Scientist: The target is the C-terminal domain of a GntR-family protein from Pseudomonadota. GntR proteins are bacterial transcription regulators, and in many of them this domain senses a small molecule.
Target sequence: MTLLEQEGFLRAVPRRGVFIRRKTRREIVEMIQMWAALESMAARLATLKASDDEVADLRRLFDRFHGERQAPARHIDEYSEANITFHEALVKLSKSQAIAHTIRNVFAHVRAIRKLTISQSDRASRSITDHMQIIEALEARDTEGAERLAREHSLELATYVNTHCDFLE
The starting minibinder has 76 residues.
Starting sequence: ESALKKEVRDLASQGFTPAEIIEYIASLILFLGGDSDEDEFYVDFDEDADEDEMEDILEELAREFGPDFERILRSV

Backbone model:
């Protein structure tokens, strides 16, 4: 999202269009926290509104990784794409245009963070465990469980960024 | 073909607008952090910019923020 909301700020910039600036560690963590709030509600709504077939499609994203905890490390490119697709699909399954619209404000930064962090340490293995628990909650139509698990999963990324991403300020 | 051009084409094929593509890839470039005297840019482009214009803009940003960008994009 641009910072064109302040008139004085616009007058200080010599170009027009999109204003792009480096985000600080705190700003990134806050974006992930906002994503966690919205995605947790999306998970709750998905338990109520997504069809069984749509939930089955989410499970199929991870079929090749499900039985082996170390398999994501050997197929990290494929898992990175599946990981991104899962988060985007969960928002779509909420059937909420308001959530989908609001999340676009932080979409680019959270997507970038997910791509950069998925191959560092054991995050891929932990991530597939979390995704499977969320999928199980969706299949069981456990609205409270889906919401909590999605929130906890996303907040773990914020914790990781806050403590492990030295390339941020 | 560079990894940056590939990413632009992938996002365009998914229906993202030029503004969305520029914000996404520029945020990735800035997030990688490089030797840069500037932490902010104002980028001007047509709302219907084609892939070549988007690529030119993003290549300039990538050049300014460091060489590791291409290596990391290739790992994706």
């Amino acid at each position: 999202m641009t910072l064109l909301e302040q008139e004085g700020f616009l007058r200080a910039v010599p170009r027009r269009g999109v204003f792009i600036r480096r985000k600080t560690r705190r700003e990134i963590v806050e974006m992930i926290q906002m994503w966690a709030a919205l995605e947790s509600m999306a998970a709750r709504l998905a338990t109520l509104k997504a069809s069984d077939d749509e939930v089955a499609d989410l499970r199929r994203l991870f079929d090749r990784f499900h039985g082996e905890r170390q398999a994501p490390a050997r197929h990290i490119d494929e898992y990175s794409e599946a990981n991104i697709t899962f988060h985007e699909a969960l928002v779509k399954l909420s059937k909420s245009q308001a959530i989908a619209h609001t999340i676009r404000n932080v979409f680019a930064h959270v997507r970038a963070i997910r791509k950069l962090t998925i191959s560092q340490s054991d995050r891929a293995s932990r991530s597939i465990t979390d995704h499977m628990q969320i999928i199980e909650a969706l299949e069981a139509r456990d609205t409270e469980g889906a919401e909590r698990l999605a929130r906890e999963h996303s907040l773990e990324l914020a914790t990781y960024v806050n403590t492990h991403c030295d390339f941020l300020e | 073909e560079s990894a940056l051009k590939k990413e632009v084409r992938d996002l365009a094929s998914q229906g993202f607008t030029p503004a969305e593509i520029i914000e996404y890839i520029a945020s990735l470039i800035l997030f990688l952090g490089g030797d840069s005297d500037e932490d902010e840019f104002y980028v001007d482009f047509d709302e219907d910019a084609d892939e070549d214009e988007m690529e030119d803009i993003l290549e300039e940003l990538a050049r300014e923020f460091g060489p590791d960008f291409e290596r990391i994009l290739r790992s994706v």
Which part of the target does it use?

Colleague: It uses two neighboring surfaces. One is the target's edge strand, R15 to R21, with the loop at R22 and K23. The other is a helix running from R104 to T117. Both mix arginines and lysines with greasy residues such as I20, F107 and A112. The binder lays its own strand, E40 to F45, along the target strand, and its second helix, with the loop after it, against the target helix. The structures, and every gain, loss or neutral result discussed here, are computational estimates, not measurements.

Scientist: Take the variant E20D, L28K, D39I. In the baseline, E20 forms a salt bridge with the target's R104, L28 lies against A112, and D39 pairs with R22 through both backbone and charge. What happens?

Colleague: The variant is computed to be unfavorable, so the baseline stays. The model no longer places the binder with confidence, so the new contacts can't be read. I39 cannot offer R22 a charge, which may contribute, but the three substitutions aren't separated.

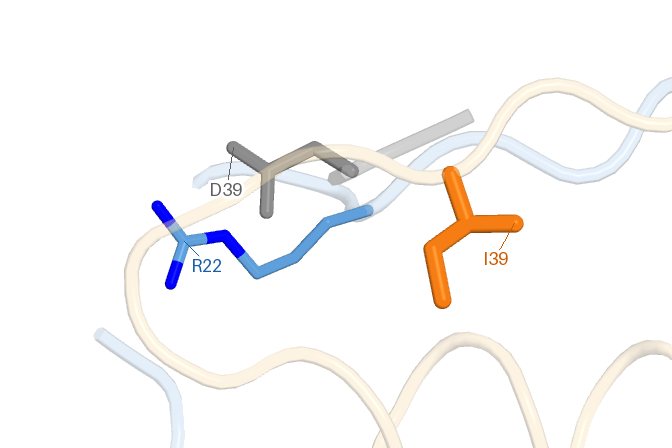
Close-up of D39I near the target's R22, with the old side chain in gray, the new one in orange and the target in blue. Here and below, any dashes link polar atoms that lie close in one sampled model; the description keeps to bonds found in a majority of the models.

Scientist: Next is L30P, F31L, Y42Q. L30 touches the target's I20, R21 and R22 and makes a backbone H-bond to R22. F31 sits against I113, L116 and L168, and Y42 covers G17, V18 and F19.

Colleague: This one is expected to reduce affinity, and the baseline is unchanged. Again the binder has no reliable placement. One plausible cost is Q42, which puts a polar chain where an aromatic ring covered the strand, though any of the three could be responsible.

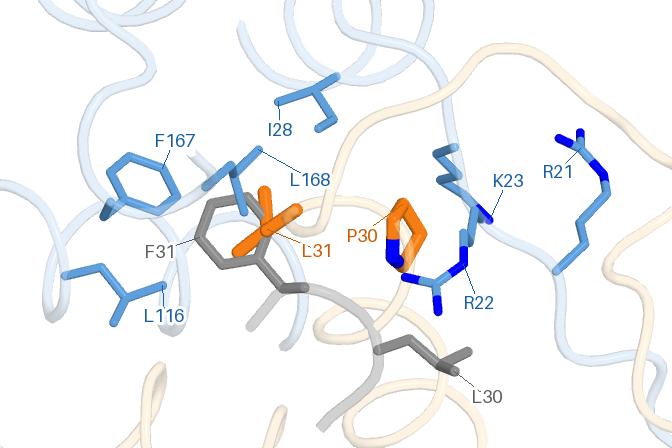
Close-up of L30P and F31L, with the target's R21, R22, K23, I28, L116, F167 and L168.

Scientist: Y42Q returns in E23R, E40D, Y42Q. E23 has no steady contact here, while E40 rests on the target's F19 and R21.

Colleague: Computed to be unfavorable as well, and not carried forward. The pose is too uncertain to list new contacts. Losing the Y42 ring is a shared feature of both variants, which makes it a suspect but not a proven cause.

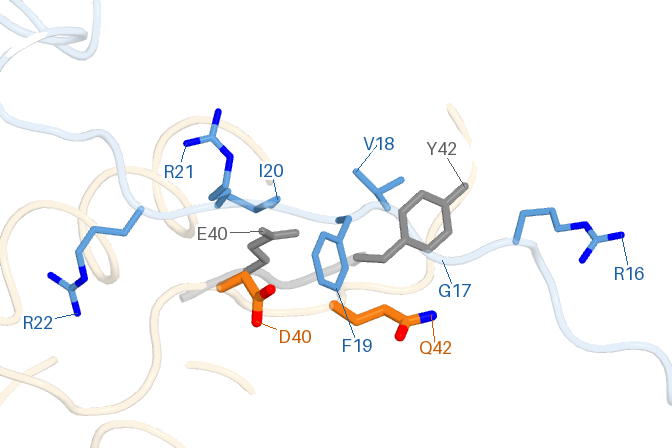
Close-up of E40D and Y42Q along the target strand from R16 to R22.

Scientist: What about F41Y with V43I? Both residues pair backbone to backbone with the target strand, F41 at I20 and V43 at V18, and V43 also touches I20.

Colleague: The pair is computed to be neutral, so the baseline stays. Both backbone pairings survive, although I43 loses its side-chain contact with I20 and F31 loses L116. The substitutions are modest in size, and keeping the strand pairing probably matters more than either side chain.

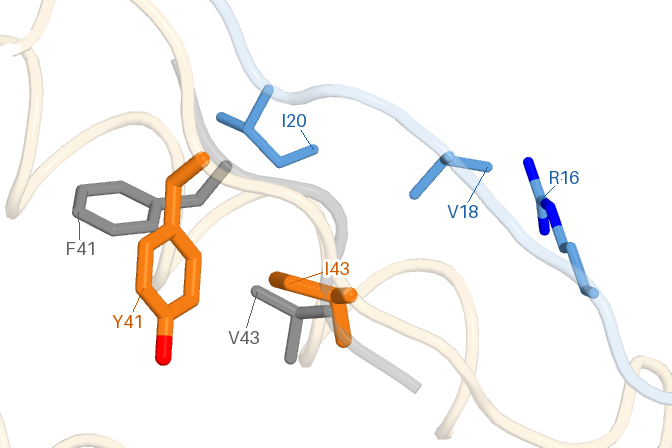
Close-up of F41Y and V43I beside the target's R16, V18 and I20.

Scientist: Now L30I, G33Q. L30 has the contacts already described, and G33 only grazes the target's R22.

Colleague: It is expected to reduce affinity and is set aside. No dependable pose remains. Glutamine is much bulkier than glycine, so crowding at position 33 is possible, but this variant alone can't separate it from L30I.

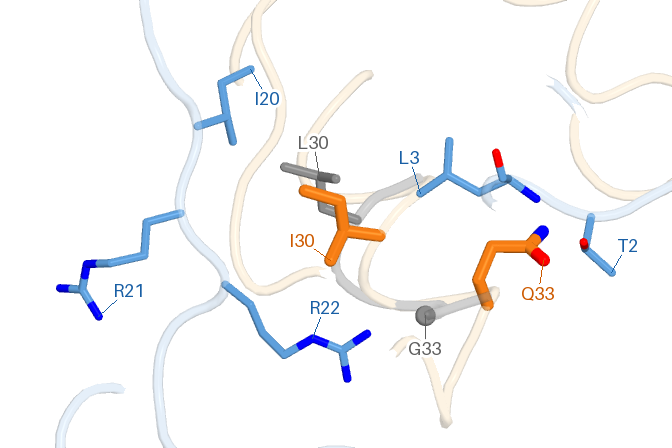
Close-up of L30I and G33Q, with the target's T2, L3, I20, R21 and R22.

Scientist: L30I also appears with L11F. L11 just reaches the target's R111 in the baseline.

Colleague: Here the prediction is no real change, and the baseline holds. I30 keeps I20, R22 and its backbone H-bond, losing only R21. F11 gains F107, A108 and R111, and nearby D10 forms a salt bridge with R111. Isoleucine is close to leucine in size and greasiness, which likely explains why it is tolerated here. The extra contacts of F11 bring no computed gain.

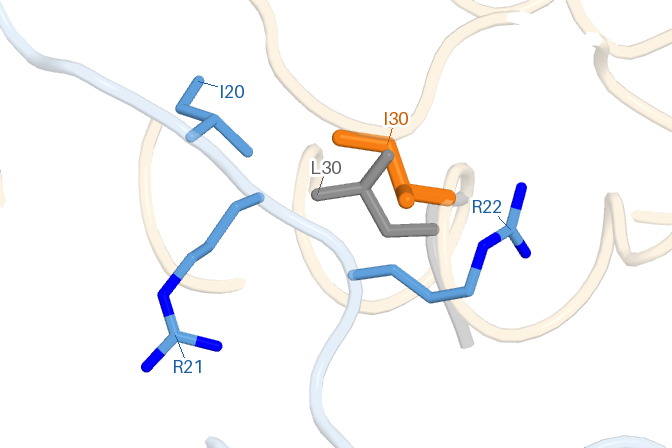
Close-up of L30I at the target's I20, R21 and R22.

Scientist: Consider K6R, D10Y, D46R. None of the three old residues has a steady contact with the target.

Colleague: This variant is computed to be favorable, and all three substitutions enter the baseline. Y10 now H-bonds to the target's E88 and lies against F107 and R111. R46 skims V13 to R16, and R6 still touches nothing steadily. Tyrosine brings both an aromatic face and a polar group, so Y10 is the likeliest contributor, though the three arrive together.

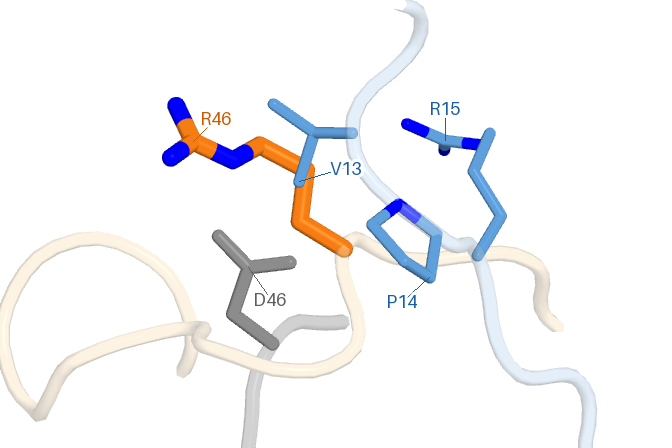
Close-up of D46R near the target's V13, P14 and R15.

Scientist: From that baseline, try F31H, F45D, V76N. F31 now touches the target's K23, I28 and L168. F45 pairs backbone to backbone with R16 and covers R16 and V18. V76 has only a glancing contact.

Colleague: It is expected to reduce affinity, so none of it is kept. The binder loses its confident placement. All three substitutions put a more polar side chain in place of a greasy one, and D45 also removes an aromatic ring from the strand. The prediction doesn't say which matters most.

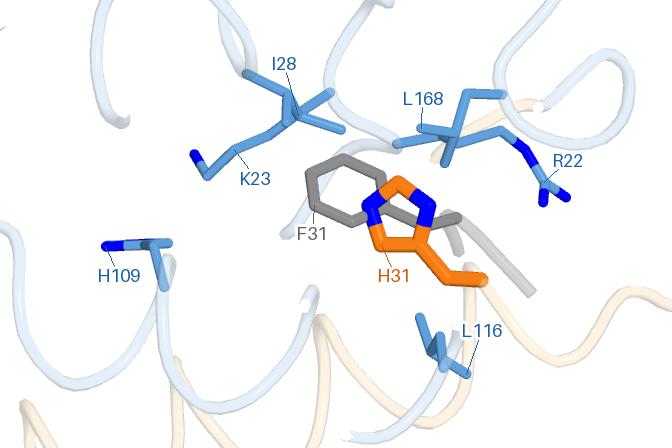
Close-up of F31H, with the target's R22, K23, I28, H109, L116 and L168.

Scientist: And E23K, S75D? E23 now lies against the target's I20, and S75 makes slight contact at D77.

Colleague: Neutral by computation, with no change of baseline. K23 still covers I20, and D75 brushes K115 and L116. Elsewhere, E47 gains a salt bridge with R16 while E7 loses one with K115. That exchange may be why the total hardly moves.

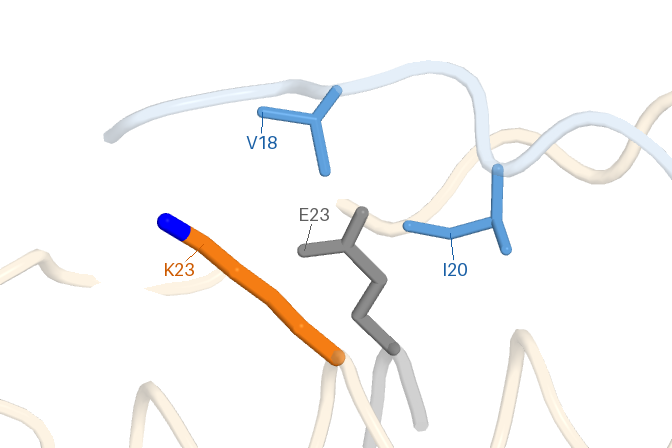
Close-up of E23K beside the target's V18 and I20.

Scientist: The next variant is D35P, F41I. D35 has no steady contact, while F41 pairs with the target's I20 through its backbone and also touches it with its side chain.

Colleague: Together they are expected to enhance affinity, and both join the baseline. I41 keeps the backbone pairing but not the side-chain contact, and P35 still touches nothing. The contacts don't account for the gain. Isoleucine suits a strand, and proline stiffens a loop, so a steadier binder is one possibility.

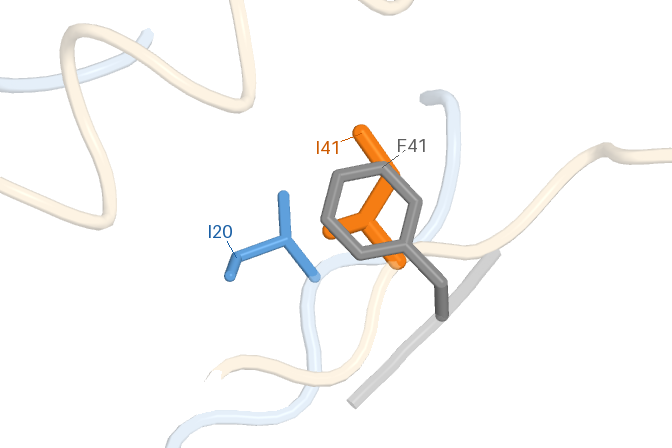
Close-up of F41I at the target's I20, with the old binder laid onto the new pose.

Scientist: How does E38P, F45Y, S75A compare? E38 makes a backbone H-bond to the target's R22, F45 keeps its place at R16 and V18, and S75 brushes several residues, including I118.

Colleague: About equal to the baseline, which therefore stays. P38 keeps the H-bond to R22, and Y45 keeps every contact F45 had. A75 retains only a slight touch at D77. Tyrosine preserves the aromatic ring, which probably explains why position 45 accepts it.

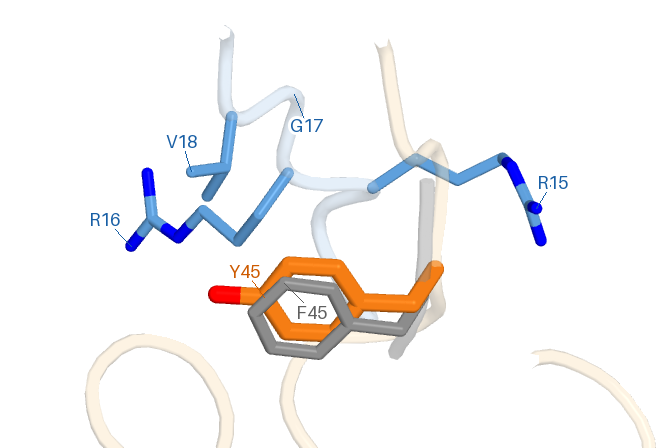
Close-up of F45Y over the target's R15, R16, G17 and V18.

Scientist: Then L28A, D44L, S75A. L28 lies against the target's A112 and L116, and D44 holds R15 with a salt bridge and a backbone H-bond.

Colleague: Computed to be unfavorable, and the baseline is kept. A28 settles on A112 and I113, but L44 only rests on R15, without the charge pairing. L11 and F16 both lose F107. The missing salt bridge is a reasonable suspect, though L28A is also present.

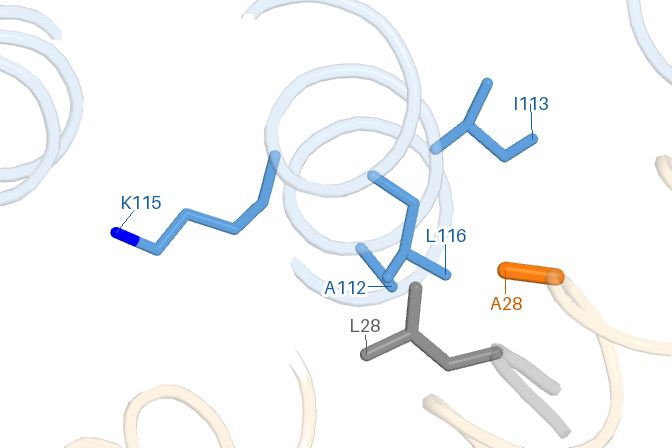
Close-up of L28A, with the target's A112, I113, K115 and L116.

Scientist: L28A comes back with Y24I. Y24 covers the target's A108, R111 and A112.

Colleague: This pair is expected to enhance affinity, and I24 and A28 are carried forward. I24 sits on A108 and H109, and A28 again meets A112 and I113. E23 gains a salt bridge with K23, while E20 loses its link to R104. Smaller side chains may let the two helices sit closer, but neither substitution is tested alone.

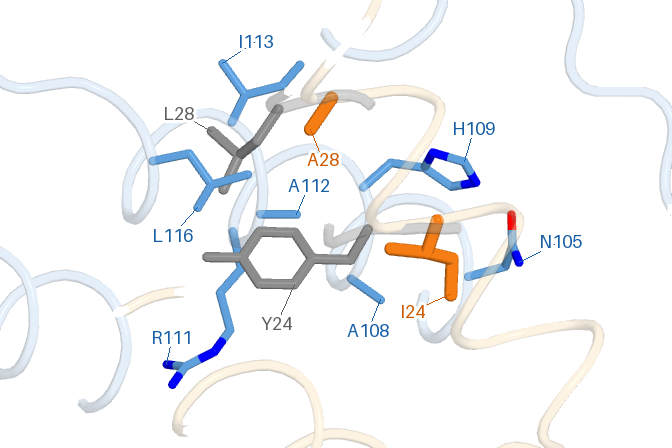
Close-up of Y24I and L28A along the target helix from N105 to L116.

Scientist: What of A19S, L32D? A19 touches the target's R16 and V18 lightly, and L32 lies against L116.

Colleague: No meaningful difference is computed, so the baseline remains. S19 behaves like A19, and D32 leaves L116 for faint contact with R22 and L168. D39 loses its backbone pairing with R22, while F31 gains T117. Position 32 seems to sit at the rim, where a greasy side chain isn't essential.

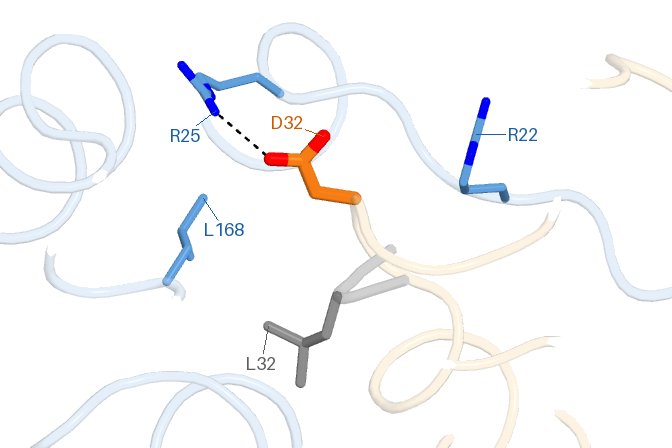
Close-up of L32D near the target's R22, R25 and L168, with the old binder laid onto the new pose.

Scientist: Now L4M, E7G. L4 reaches the target's L116, and E7 has a salt bridge with R111.

Colleague: The variant is computed to be unfavorable and is dropped. M4 has no steady contact and G7 hardly reaches R111. Glycine has no side chain to carry a charge, so the lost salt bridge is a likely cost, with L4M possibly adding to it.

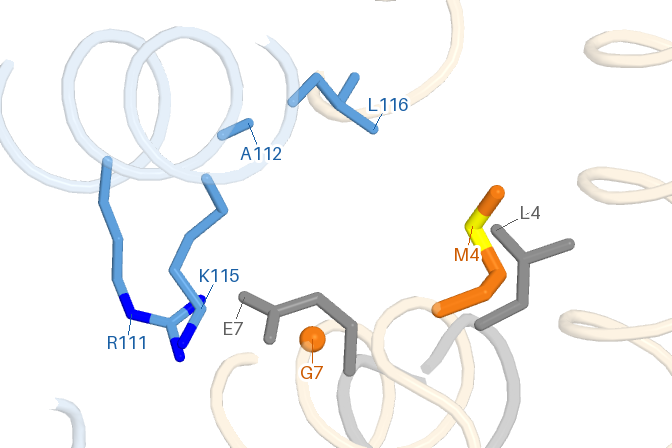
Close-up of L4M and E7G, with the target's R111, A112, K115 and L116.

Scientist: And E40D, D44E, which keep the charge at both positions? E40 touches the target's F19 and R21, and D44 pairs with R15.

Colleague: Computed to be neutral, leaving the baseline as it is. D40 gives up F19 but keeps R21, and E44 keeps the salt bridge with R15. Retaining the negative charge at 44 probably matters more than the exact side-chain length.

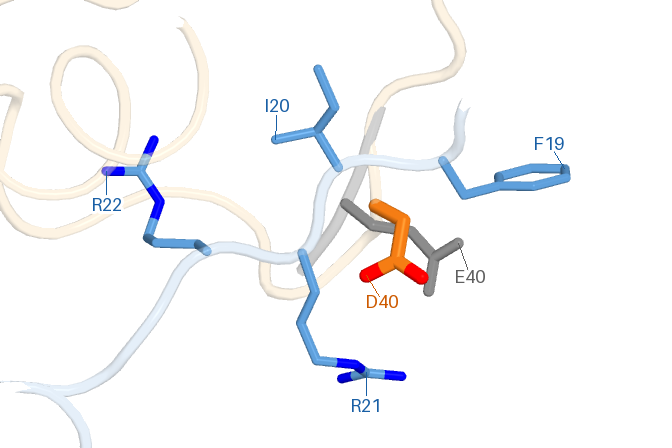
Close-up of E40D at the target's F19, I20, R21 and R22.

Scientist: Consider F31P, F45Y. F31 lies against the target's I28, I113 and L168, and F45 against R16 and V18.

Colleague: It is expected to enhance affinity, so P31 and Y45 enter the baseline. P31 retains only a light touch on R22, while Y45 adds G17 to its old contacts. The pose shifts, bringing E7 and I29 onto L116 and S27 onto K23. That resettling may matter more than any contact P31 makes itself, but the pair isn't separated.

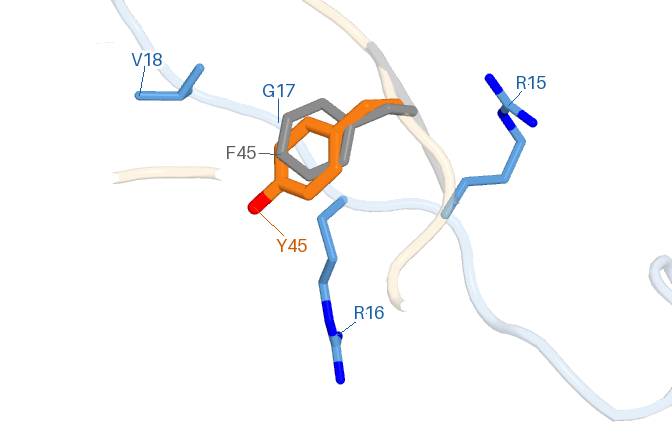
Close-up of F45Y over the target's R15, R16, G17 and V18.

Scientist: On that baseline, what does E38P, D44L do? E38 has no steady contact now, and D44 still pairs with the target's R15.

Colleague: It is computed to be strongly unfavorable, and the baseline stands. L44 only grazes V18, the pose shifts, and E7 loses K115 and L116. G33 also loses its backbone pairing with K23. Leucine can't replace the charge facing R15, which is the likeliest reason, although E38P may share the blame.

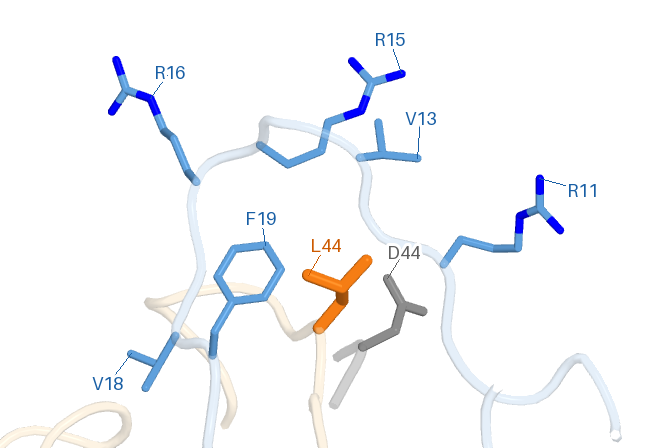
Close-up of D44L, with the target's R11, V13, R15, R16, V18 and F19.

Scientist: Which design is best overall, then?

Colleague: The baseline carrying K6R, D10Y, Y24I, L28A, F31P, D35P, F41I, F45Y and D46R. It is computed to be far more favorable than the start, with a confidently predicted interface.
Best sequence: ESALKREVRYLASQGFTPAEIIEIIASAILPLGGPSDEDEIYVDYREDADEDEMEDILEELAREFGPDFERILRSV

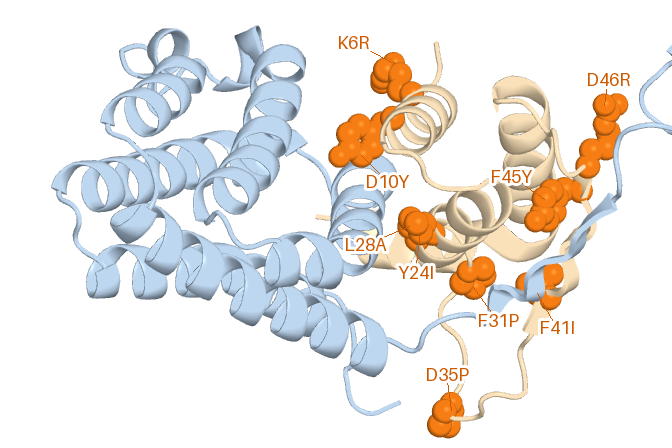
The whole final complex, with the target in pale blue, the binder in pale orange and the side chains that differ from the start as orange spheres.

Scientist: What does this target want from a binder?

Colleague: The predictions favor a strand that pairs with the target's R16 to I20 through its backbone, at binder positions 41, 43 and 45. Position 41 accepts F, Y or I, and I arrives with a gain. Position 45 favors an aromatic ring: Y is tolerated or better, while D appears in a losing variant. Y42 is best kept, since both variants with Q there lose, though never with Q alone.

Acids should face the arginines. D44 opposite R15 is the clearest case: E is tolerated, and both variants with L lose. E7 opposite R111 looks similar, on the evidence of one paired variant. D39 near R22 is worth keeping, with more doubt.

Against the target helix, the favored choices are small or medium greasy residues, I24 and A28, and Y10 near E88 and R111. A28 also appears in a losing variant, but beside D44L.

In the loop, more bulk isn't automatically better. P31 arrives with a gain despite touching little, whereas L and H there appear only in losing variants. L30I is neutral in one variant and loses beside G33Q, so bulk at G33 is a risk. The main things to avoid are removing the charge at 44 and putting polar side chains where the strand needs aromatic ones.